# Substitutions in an antibody Fv modelled against a DUF4911 domain-containing protein

Target, a DUF4911 domain-containing protein from Syntrophomonadaceae: MINITGEIYVKINPQNIDILTKFIEAYDNLGIVSTVDRSCGLVVIRGTVDTYPELMDILKNLPFEVEFQ

Starting Fv, numbered sequentially along each chain: VH: QVQLQQSGAELVKPGASVKLSCKASGYTSTSYIFHWVKQRPGQGLEWIGEIYLFNGNANYNQIFEGKATLTVDKSSTTAYLQLSSLTSEDSAVYYCARSPSNSNYMEYWGQGTSVTVSS VL: DIVMTQSPSSLTVTAGEKVTMTCKSSQSLLNKYTGLNQLTWYQQIPGQPPKLLIYWASTRASGVPDRFTGSGSGTDFTLTISSVQAEDLAVYYCQNTLLTTYTFGVGTKLELK

This is the structural model for those sequences.
Amino acid sequence: MINITGEIYVKINPQNIDILTKFIEAYDNLGIVSTVDRSCGLVVIRGTVDTYPELMDILKNLPFEVEFQ
Amino acid sequence: QVQLQQSGAELVKPGASVKLSCKASGYTSTSYIFHWVKQRPGQGLEWIGEIYLFNGNANYNQIFEGKATLTVDKSSTTAYLQLSSLTSEDSAVYYCARSPSNSNYMEYWGQGTSVTVSS
Amino acid sequence: DIVMTQSPSSLTVTAGEKVTMTCKSSQSLLNKYTGLNQLTWYQQIPGQPPKLLIYWASTRASGVPDRFTGSGSGTDFTLTISSVQAEDLAVYYCQNTLLTTYTFGVGTKLELK
């Protein structure tokens, strides 16, 4: 029951923020990406309890490193 | 260097429970995913499940639901596998492994823990 | 669950020979976001834990000799050892690393004459 807010914070290389946003937001109603600090690559992905498993599947299958916060 | 150190061999009776540990060292991130894998003597590998260090969420192979429980201690970077209601079918070597945050392949493996269930 | 079928179950060869083994998945292992096939190969030398050999179907893990080559896509994958060495005696496992449950094949045992 950790992270029940539906928010996933990650740090990535800033150059990958736009493509991450594209991957997440390409699917209807999975979640929305907001940049918290572009200079260090901190973003938040806001989904729901129902979309969290699919969001995690996307995040753990990317061609670049993702540091979960 | 990343190392996964597993707890020592267990000799247990049928019907009991056992809790195995896997401590990661040489490690600076909380983003790792721990996996547990079962190998019976002379047999292949069976994926038990995974657990995310950062939030403690676990996913299981359905054949281990009710048998296996995965937990983590984030502060000590230790993953645990608890096996309940032990039978002779649970006698095996249990490996922990770790995948990177952006993939599911098991990059680092522990040395394995032997569990023997005998009456 | 994705079923992973490996063949042959065992191989006996002479050192220096080329060896090929196959792995078939019941579903495509192509990651539609990255274009990478998420099929992983492991080597398990007797008495040791498994060791990562190849990931993303064809990428060698660090320290793996270039005589090991992974290939294939979708549902059909191949591991090739171009010139088998004595230290390559092991069981080789493929694994679905795209979707849970991350099932393993039953393994191919490599033996030397």

All structures and binding effects described here were computed, not measured.

## VH phenylalanine 54 to isoleucine

Changing VH phenylalanine 54 to isoleucine was predicted to diminish binding, and the starting design remained the parent sequence. In CDR-H2, the phenylalanine had packed against target Met56 and Phe68. The candidate could not be placed reliably, but a smaller, branched side chain may have covered these hydrophobic residues less well.

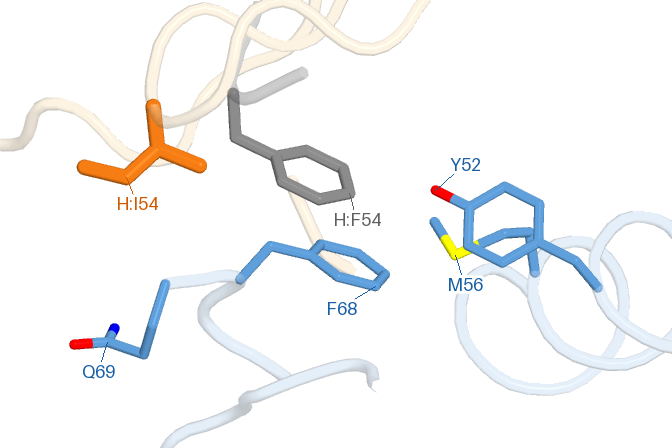
VH Phe54 to isoleucine near target Met56 and Phe68, with the old side chain gray, the new one orange and the target blue. In every panel, a dashed line is a polar contact in that particular model; the text goes by what most predictions agree on, which may be fewer bonds.

## VH serine 101 to alanine and VL tyrosine 102 to lysine

The candidate combining VH serine 101 to alanine with VL tyrosine 102 to lysine was inferior by the score and was dropped. VH Ser101 had hydrogen-bonded to the backbone of target Val66 and packed against Phe68, while VL Tyr102 had hydrogen-bonded to target Lys60. No dependable pose emerged. Losing either hydroxyl, or placing a positive charge near Lys60, could have been responsible.

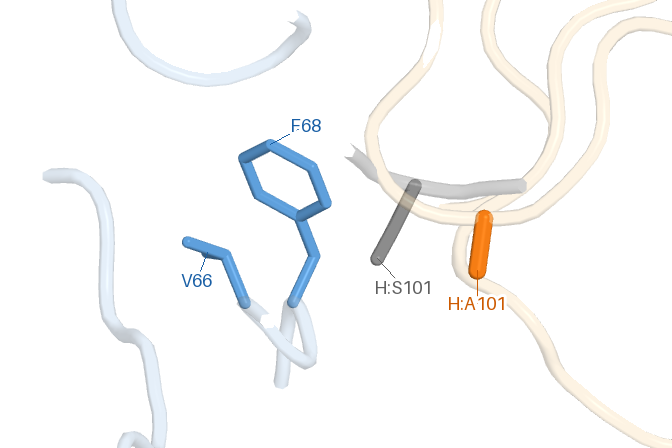
VH Ser101 to alanine, with target Val66 and Phe68.

## VH serine 103 to asparagine and VH tyrosine 105 to arginine

Predicted affinity was higher with VH serine 103 changed to asparagine and VH tyrosine 105 to arginine, and this candidate became the parent sequence. VH position 103 kept its backbone hydrogen bond to target Lys60, and position 105 made no persistent contact before or after. VL Thr34 gained packing against target Phe23, while VH Ser31 lost packing against Phe68 and VH Asn104 its bond to Lys60. These contacts did not explain the gain.

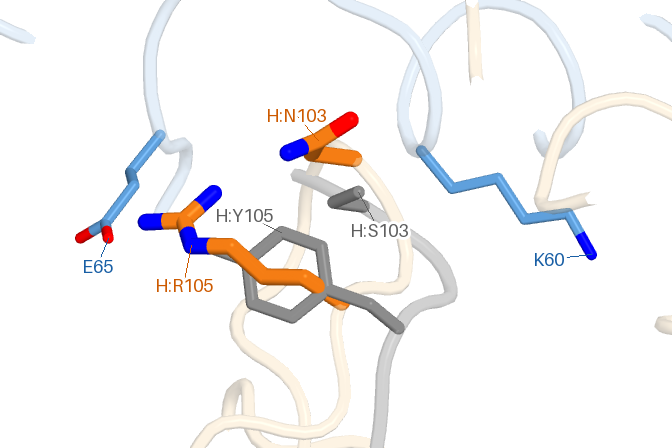
VH Ser103 to asparagine and Tyr105 to arginine, with target Lys60 and Glu65.

## VH glutamate 50 to tyrosine and VH phenylalanine 54 to asparagine

Together, VH glutamate 50 to tyrosine and VH phenylalanine 54 to asparagine were predicted to diminish binding sharply, and neither was kept. The pose was uncertain. Tyrosine could not reproduce the glutamate's salt bridge to target Lys60, and small, polar asparagine seemed ill suited to target Met56 and Phe68.

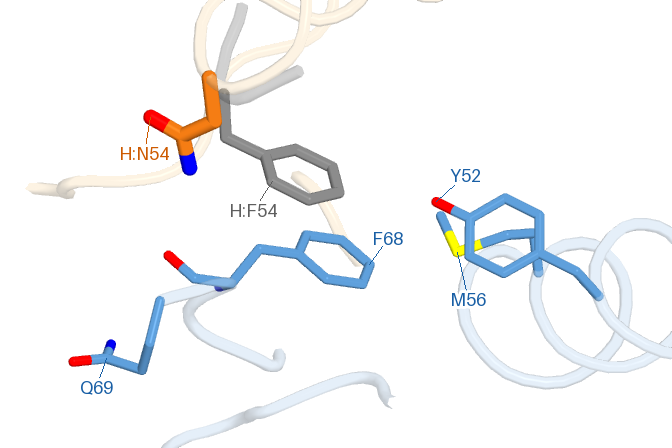
VH Phe54 to asparagine, laid onto the earlier pose near target Met56 and Phe68.

## VH tyrosine 52 to isoleucine and VH phenylalanine 54 to tyrosine

Substituting VH tyrosine 52 to isoleucine and VH phenylalanine 54 to tyrosine left predicted affinity about level, so the parent sequence stood. VH position 52 moved from target Met56 to Phe68. VH position 54 left both of those residues to pack against and hydrogen-bond with target Gln69, which VH Asn55 also engaged. The new contacts apparently offset the lost ones.

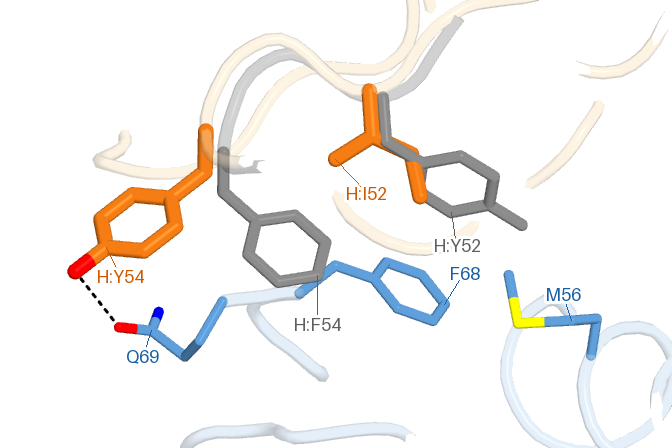
VH Tyr52 to isoleucine and Phe54 to tyrosine, with the old binder laid onto the new pose near target Met56, Phe68 and Gln69.

## VH serine 29 to isoleucine and VL leucine 36 to proline

Pairing VH serine 29 to isoleucine with VL leucine 36 to proline lowered predicted affinity, and the candidate was set aside. The isoleucine only grazed target Glu65, where serine had made no lasting contact, and the proline lost leucine's marginal contact with target Pro63. VL Tyr33 gained a hydrogen bond to target Glu54. These small changes offered no clear explanation, although proline may have strained CDR-L1.

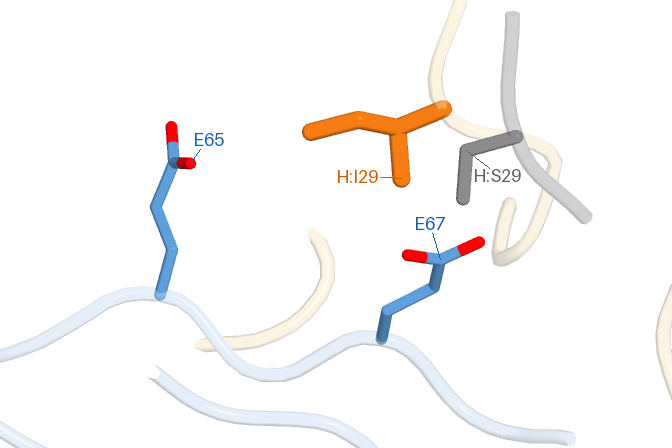
VH Ser29 to isoleucine, with target Glu65 and Glu67.

## VH serine 31 to alanine

VH serine 31 to alanine was inferior by the score, and serine was retained. This CDR-H1 residue had packed against target Glu67 and hydrogen-bonded to the backbone of Phe68, whereas alanine merely brushed target Val66, Glu67 and Phe68. The hydroxyl probably helped anchor the target's C-terminal segment.

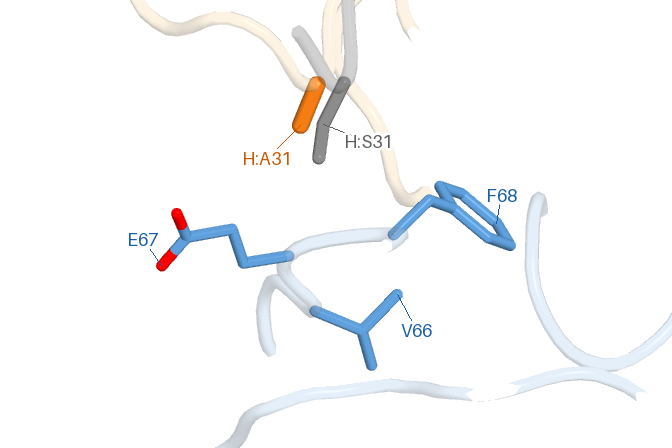
VH Ser31 to alanine, with target Val66, Glu67 and Phe68.

## VL tyrosine 33 to asparagine

Changing VL tyrosine 33 to asparagine was predicted to boost binding and gave the next parent sequence. The CDR-L1 tyrosine had rested against target Phe23 and Tyr27. Asparagine kept the Tyr27 contact, added packing against Ile58 and hydrogen-bonded to the Phe23 backbone. VH Asn57 also reached target Met1, and VH Asn104 formed a backbone bond with Lys60. A compact amide seemed to suit this spot because it could reach the main chain between bulky side chains.

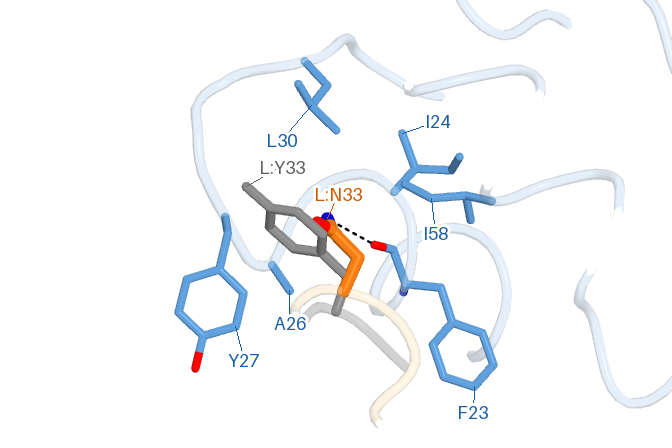
VL Tyr33 to asparagine, with the old binder laid onto the new pose near target Phe23, Tyr27 and Ile58.

## VL leucine 36 to tyrosine

The candidate carrying VL leucine 36 to tyrosine was superior by the score and replaced the parent sequence. Leucine had scarcely reached target Asn61, whereas tyrosine packed against Pro63. VL Thr34 gained contact with target Ile58, and VH Asn57 lost Met1. Aromatic rings often pack well against proline, which plausibly accounted for the gain.

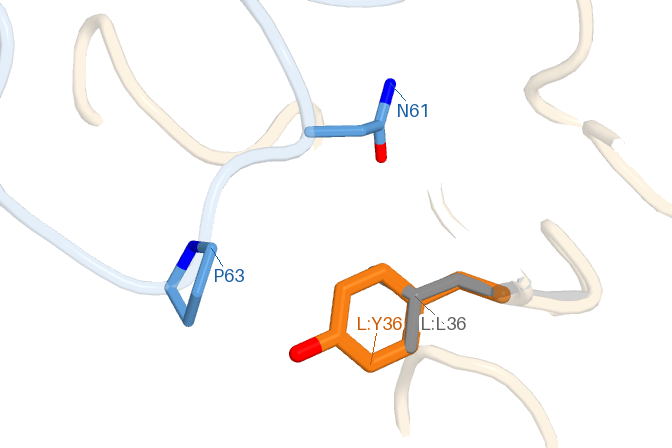
VL Leu36 to tyrosine, with target Asn61 and Pro63.

## VH asparagine 102 to arginine and VL tryptophan 56 to asparagine

Predicted affinity was much lower with VH asparagine 102 changed to arginine and VL tryptophan 56 to asparagine, so both were discarded. VH Asn102 had hydrogen-bonded to the target backbone at Asn61, Leu62 and Phe64. Arginine gave up those bonds, though it still packed against Phe64 and formed a salt bridge with Glu65. VL Trp56 had bonded to target Asn61 and covered Asn61 through Pro63, but its replacement made no sustained contact. Both sites thus loosened their hold on one target loop, which gains elsewhere apparently could not offset.

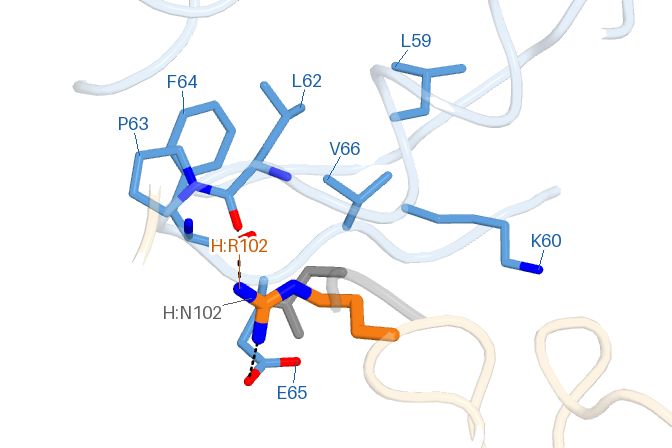
VH Asn102 to arginine, with target Leu62, Phe64 and Glu65.

## VH tyrosine 52 to phenylalanine

VH tyrosine 52 to phenylalanine made little difference to predicted binding and was not adopted. The ring still packed against target Met56 and Lys60, but the hydrogen bond to Lys60 disappeared. Hydrophobic bulk therefore seemed more important than the hydroxyl, consistent with the earlier tolerance of isoleucine.

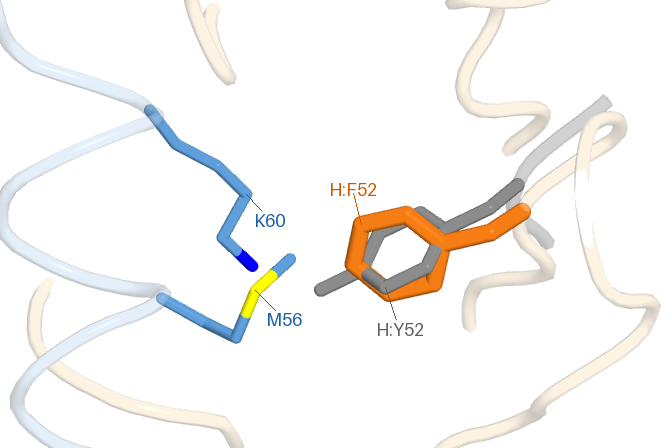
VH Tyr52 to phenylalanine, with target Met56 and Lys60.

## VL threonine 34 to leucine

Substituting VL threonine 34 to leucine was predicted to diminish binding, leaving the parent sequence in place. Leucine kept threonine's packing against target Phe23 and Ile58 and added Asn61. However, VL Asn31 lost its hydrogen bond to target Asp57, VL Lys32 its salt bridge to Asp28, and VH Ser101 its packing against Phe68. The larger side chain may have nudged CDR-L1 away from its polar partners.

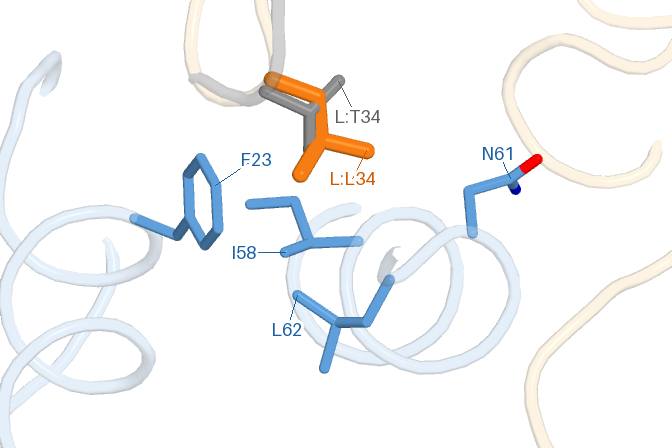
VL Thr34 to leucine, with target Phe23, Ile58 and Asn61.

## VH isoleucine 33 to proline and VL threonine 100 to leucine

With VH isoleucine 33 changed to proline and VL threonine 100 to leucine, the candidate was inferior by the score and was not pursued. Isoleucine had packed against target Lys60, which proline hardly reached. Leucine turned a glancing contact with target Pro53 into packing against Pro53 and Met56. Although VH Ser31 and Tyr52 gained contact with target Phe68, VH Tyr52 lost packing against Lys60, and VL Asn31 and Leu99 lost contacts with Asp57. The losses at Lys60 and Asp57 probably outweighed the added packing.

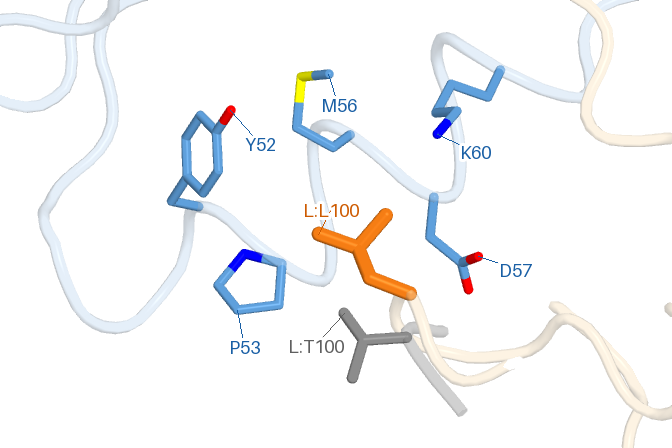
VL Thr100 to leucine, with target Pro53, Met56 and Asp57.

## VL glutamine 38 to lysine

VL glutamine 38 to lysine lowered predicted affinity markedly, and glutamine was kept. The amide had hydrogen-bonded to target Asp57 and Asn61, whereas lysine engaged only Asn61, despite a charge complementary to aspartate. VL Asn31 also lost its bond to Asp57, and VH Asn104 its contacts with target Lys60, though other VH contacts formed. Lysine donates hydrogen bonds but cannot accept them, and its length and charge may have disturbed this polar network.

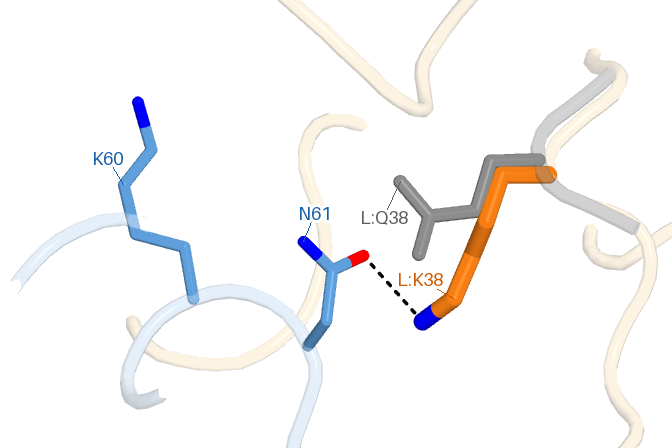
VL Gln38 to lysine, with the old binder laid onto the new pose near target Lys60 and Asn61.

## VH glutamate 107 to alanine and VL tryptophan 56 to leucine

The combination of VH glutamate 107 to alanine and VL tryptophan 56 to leucine was predicted to boost binding and was carried forward as the parent sequence. VH position 107 had no stable target contact in either form. In CDR-L2, leucine still packed against target Asn61 and Pro63 but lost tryptophan's Asn61 hydrogen bond and Leu62 contact. VL Thr97 now bonded to Asn61 and VL Tyr36 reached target Phe23, while VH Ser101 and Asn102 lost contacts with Phe68 and Phe64, respectively. Leucine may have allowed VL to settle while preserving packing that asparagine had lacked, but neither substitution was tested alone.

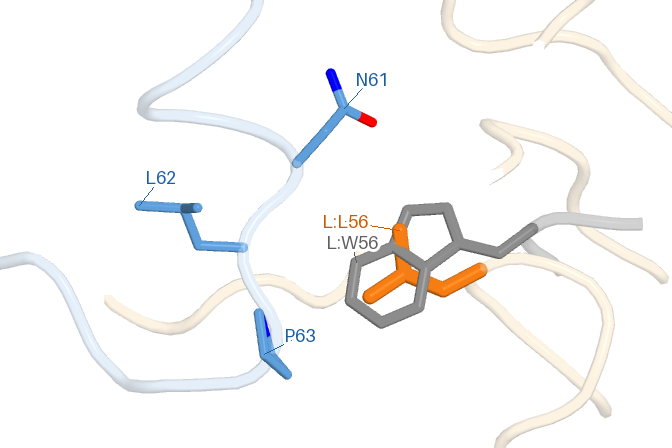
VL Trp56 to leucine, with target Asn61, Leu62 and Pro63.

## VH tyrosine 52 to threonine and VL threonine 34 to methionine

Changing VH tyrosine 52 to threonine and VL threonine 34 to methionine gave a candidate far inferior by the score, which was rejected. The pose shifted. VH Thr52 only skimmed target Lys60, losing the ring's packing against Met56 and Lys60 and its hydrogen bond. VL Met34 kept target Phe23 but exchanged Ile58 for Asn61 and Leu62. CDR-H3 gained contacts, but VL Lys32 lost target Tyr27 and Asp28. Too little bulk at VH position 52, too much at VL position 34, or both may have contributed.

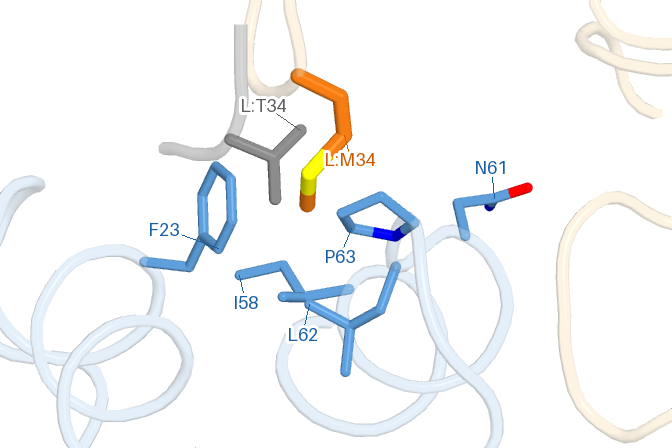
VL Thr34 to methionine, with target Phe23, Ile58, Asn61 and Leu62.

## VH phenylalanine 54 to tryptophan

Predicted affinity was essentially unchanged by VH phenylalanine 54 to tryptophan, and the parent sequence was retained. Both rings packed against target Phe68, suggesting that the site accepted a larger aromatic group without benefiting from it.

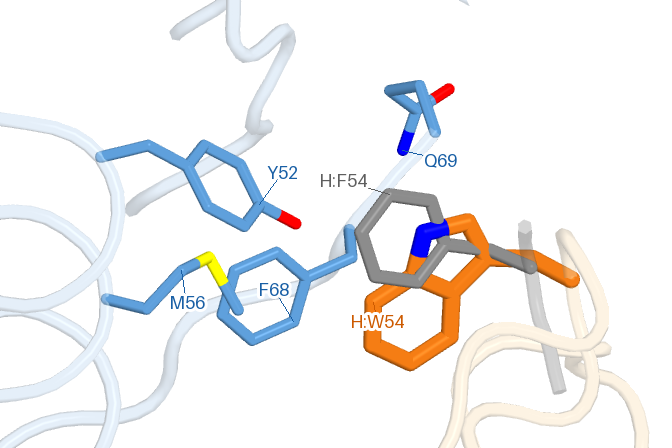
VH Phe54 to tryptophan, with target Met56 and Phe68.

## VH serine 31 to leucine and VL tyrosine 36 to lysine

VH serine 31 to leucine together with VL tyrosine 36 to lysine was predicted to diminish binding greatly, and neither was adopted. The Fv took a different pose. VH Leu31 lay against target Ile8 and Tyr52, in place of serine's contacts with Glu67 and the Phe68 backbone. VL Lys36 made no consistent contact, whereas tyrosine had packed against target Phe23 and Pro63. Losing anchors in both chains probably allowed the rearrangement.

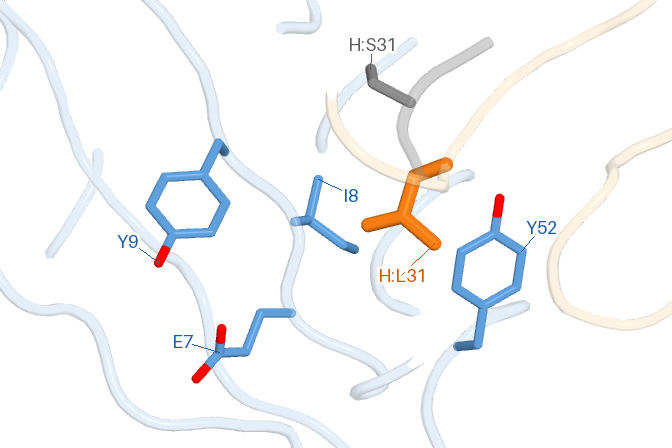
VH Ser31 to leucine, with the old binder laid onto the new pose near target Ile8 and Tyr52.

## Final design

The best design carried VH Asn103, Arg105 and Ala107 with VL Asn33, Tyr36 and Leu56. It was far superior to the starting Fv by the score, and its interface was modelled with confidence.

Final sequence: VH: QVQLQQSGAELVKPGASVKLSCKASGYTSTSYIFHWVKQRPGQGLEWIGEIYLFNGNANYNQIFEGKATLTVDKSSTTAYLQLSSLTSEDSAVYYCARSPSNNNRMAYWGQGTSVTVSS VL: DIVMTQSPSSLTVTAGEKVTMTCKSSQSLLNKNTGYNQLTWYQQIPGQPPKLLIYLASTRASGVPDRFTGSGSGTDFTLTISSVQAEDLAVYYCQNTLLTTYTFGVGTKLELK

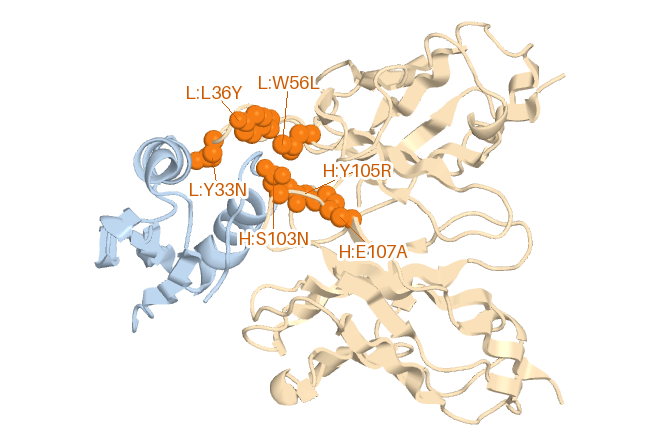
The final complex, with the target pale blue, the binder pale orange and the side chains that differ from the start as orange spheres.

## What the predictions favored against this target

The predictions favored surrounding target Lys60 with an acid at VH Glu50, a hydrogen-bonding side chain at VL Tyr102, and hydrophobic packing from VH Ile33 and Tyr52, whose hydroxyl was dispensable. Target Asp57 and Asn61 were best served by neutral polar residues, namely VL Asn31, Gln38 and Thr97, with VL Leu99 also contacting Asp57. Around target Phe68, an aromatic ring at VH position 54 and a small hydroxyl at VH position 31 were preferred.

The patch formed by target Phe23, Tyr27 and Ile58 favored compact residues, VL Asn33 and Thr34, beside a salt bridge from VL Lys32 to target Asp28. Target Pro63 was covered by an aromatic ring at VL position 36 and a hydrophobic side chain at VL position 56.

Single substitutions argued against isoleucine at VH position 54, alanine at VH position 31, leucine at VL position 34 and lysine at VL position 38. Paired substitutions, less conclusively, argued against introducing proline at VH position 33 or VL position 36, or removing the partners of target Lys60. Added packing was generally not favored when it displaced existing hydrogen bonds and salt bridges.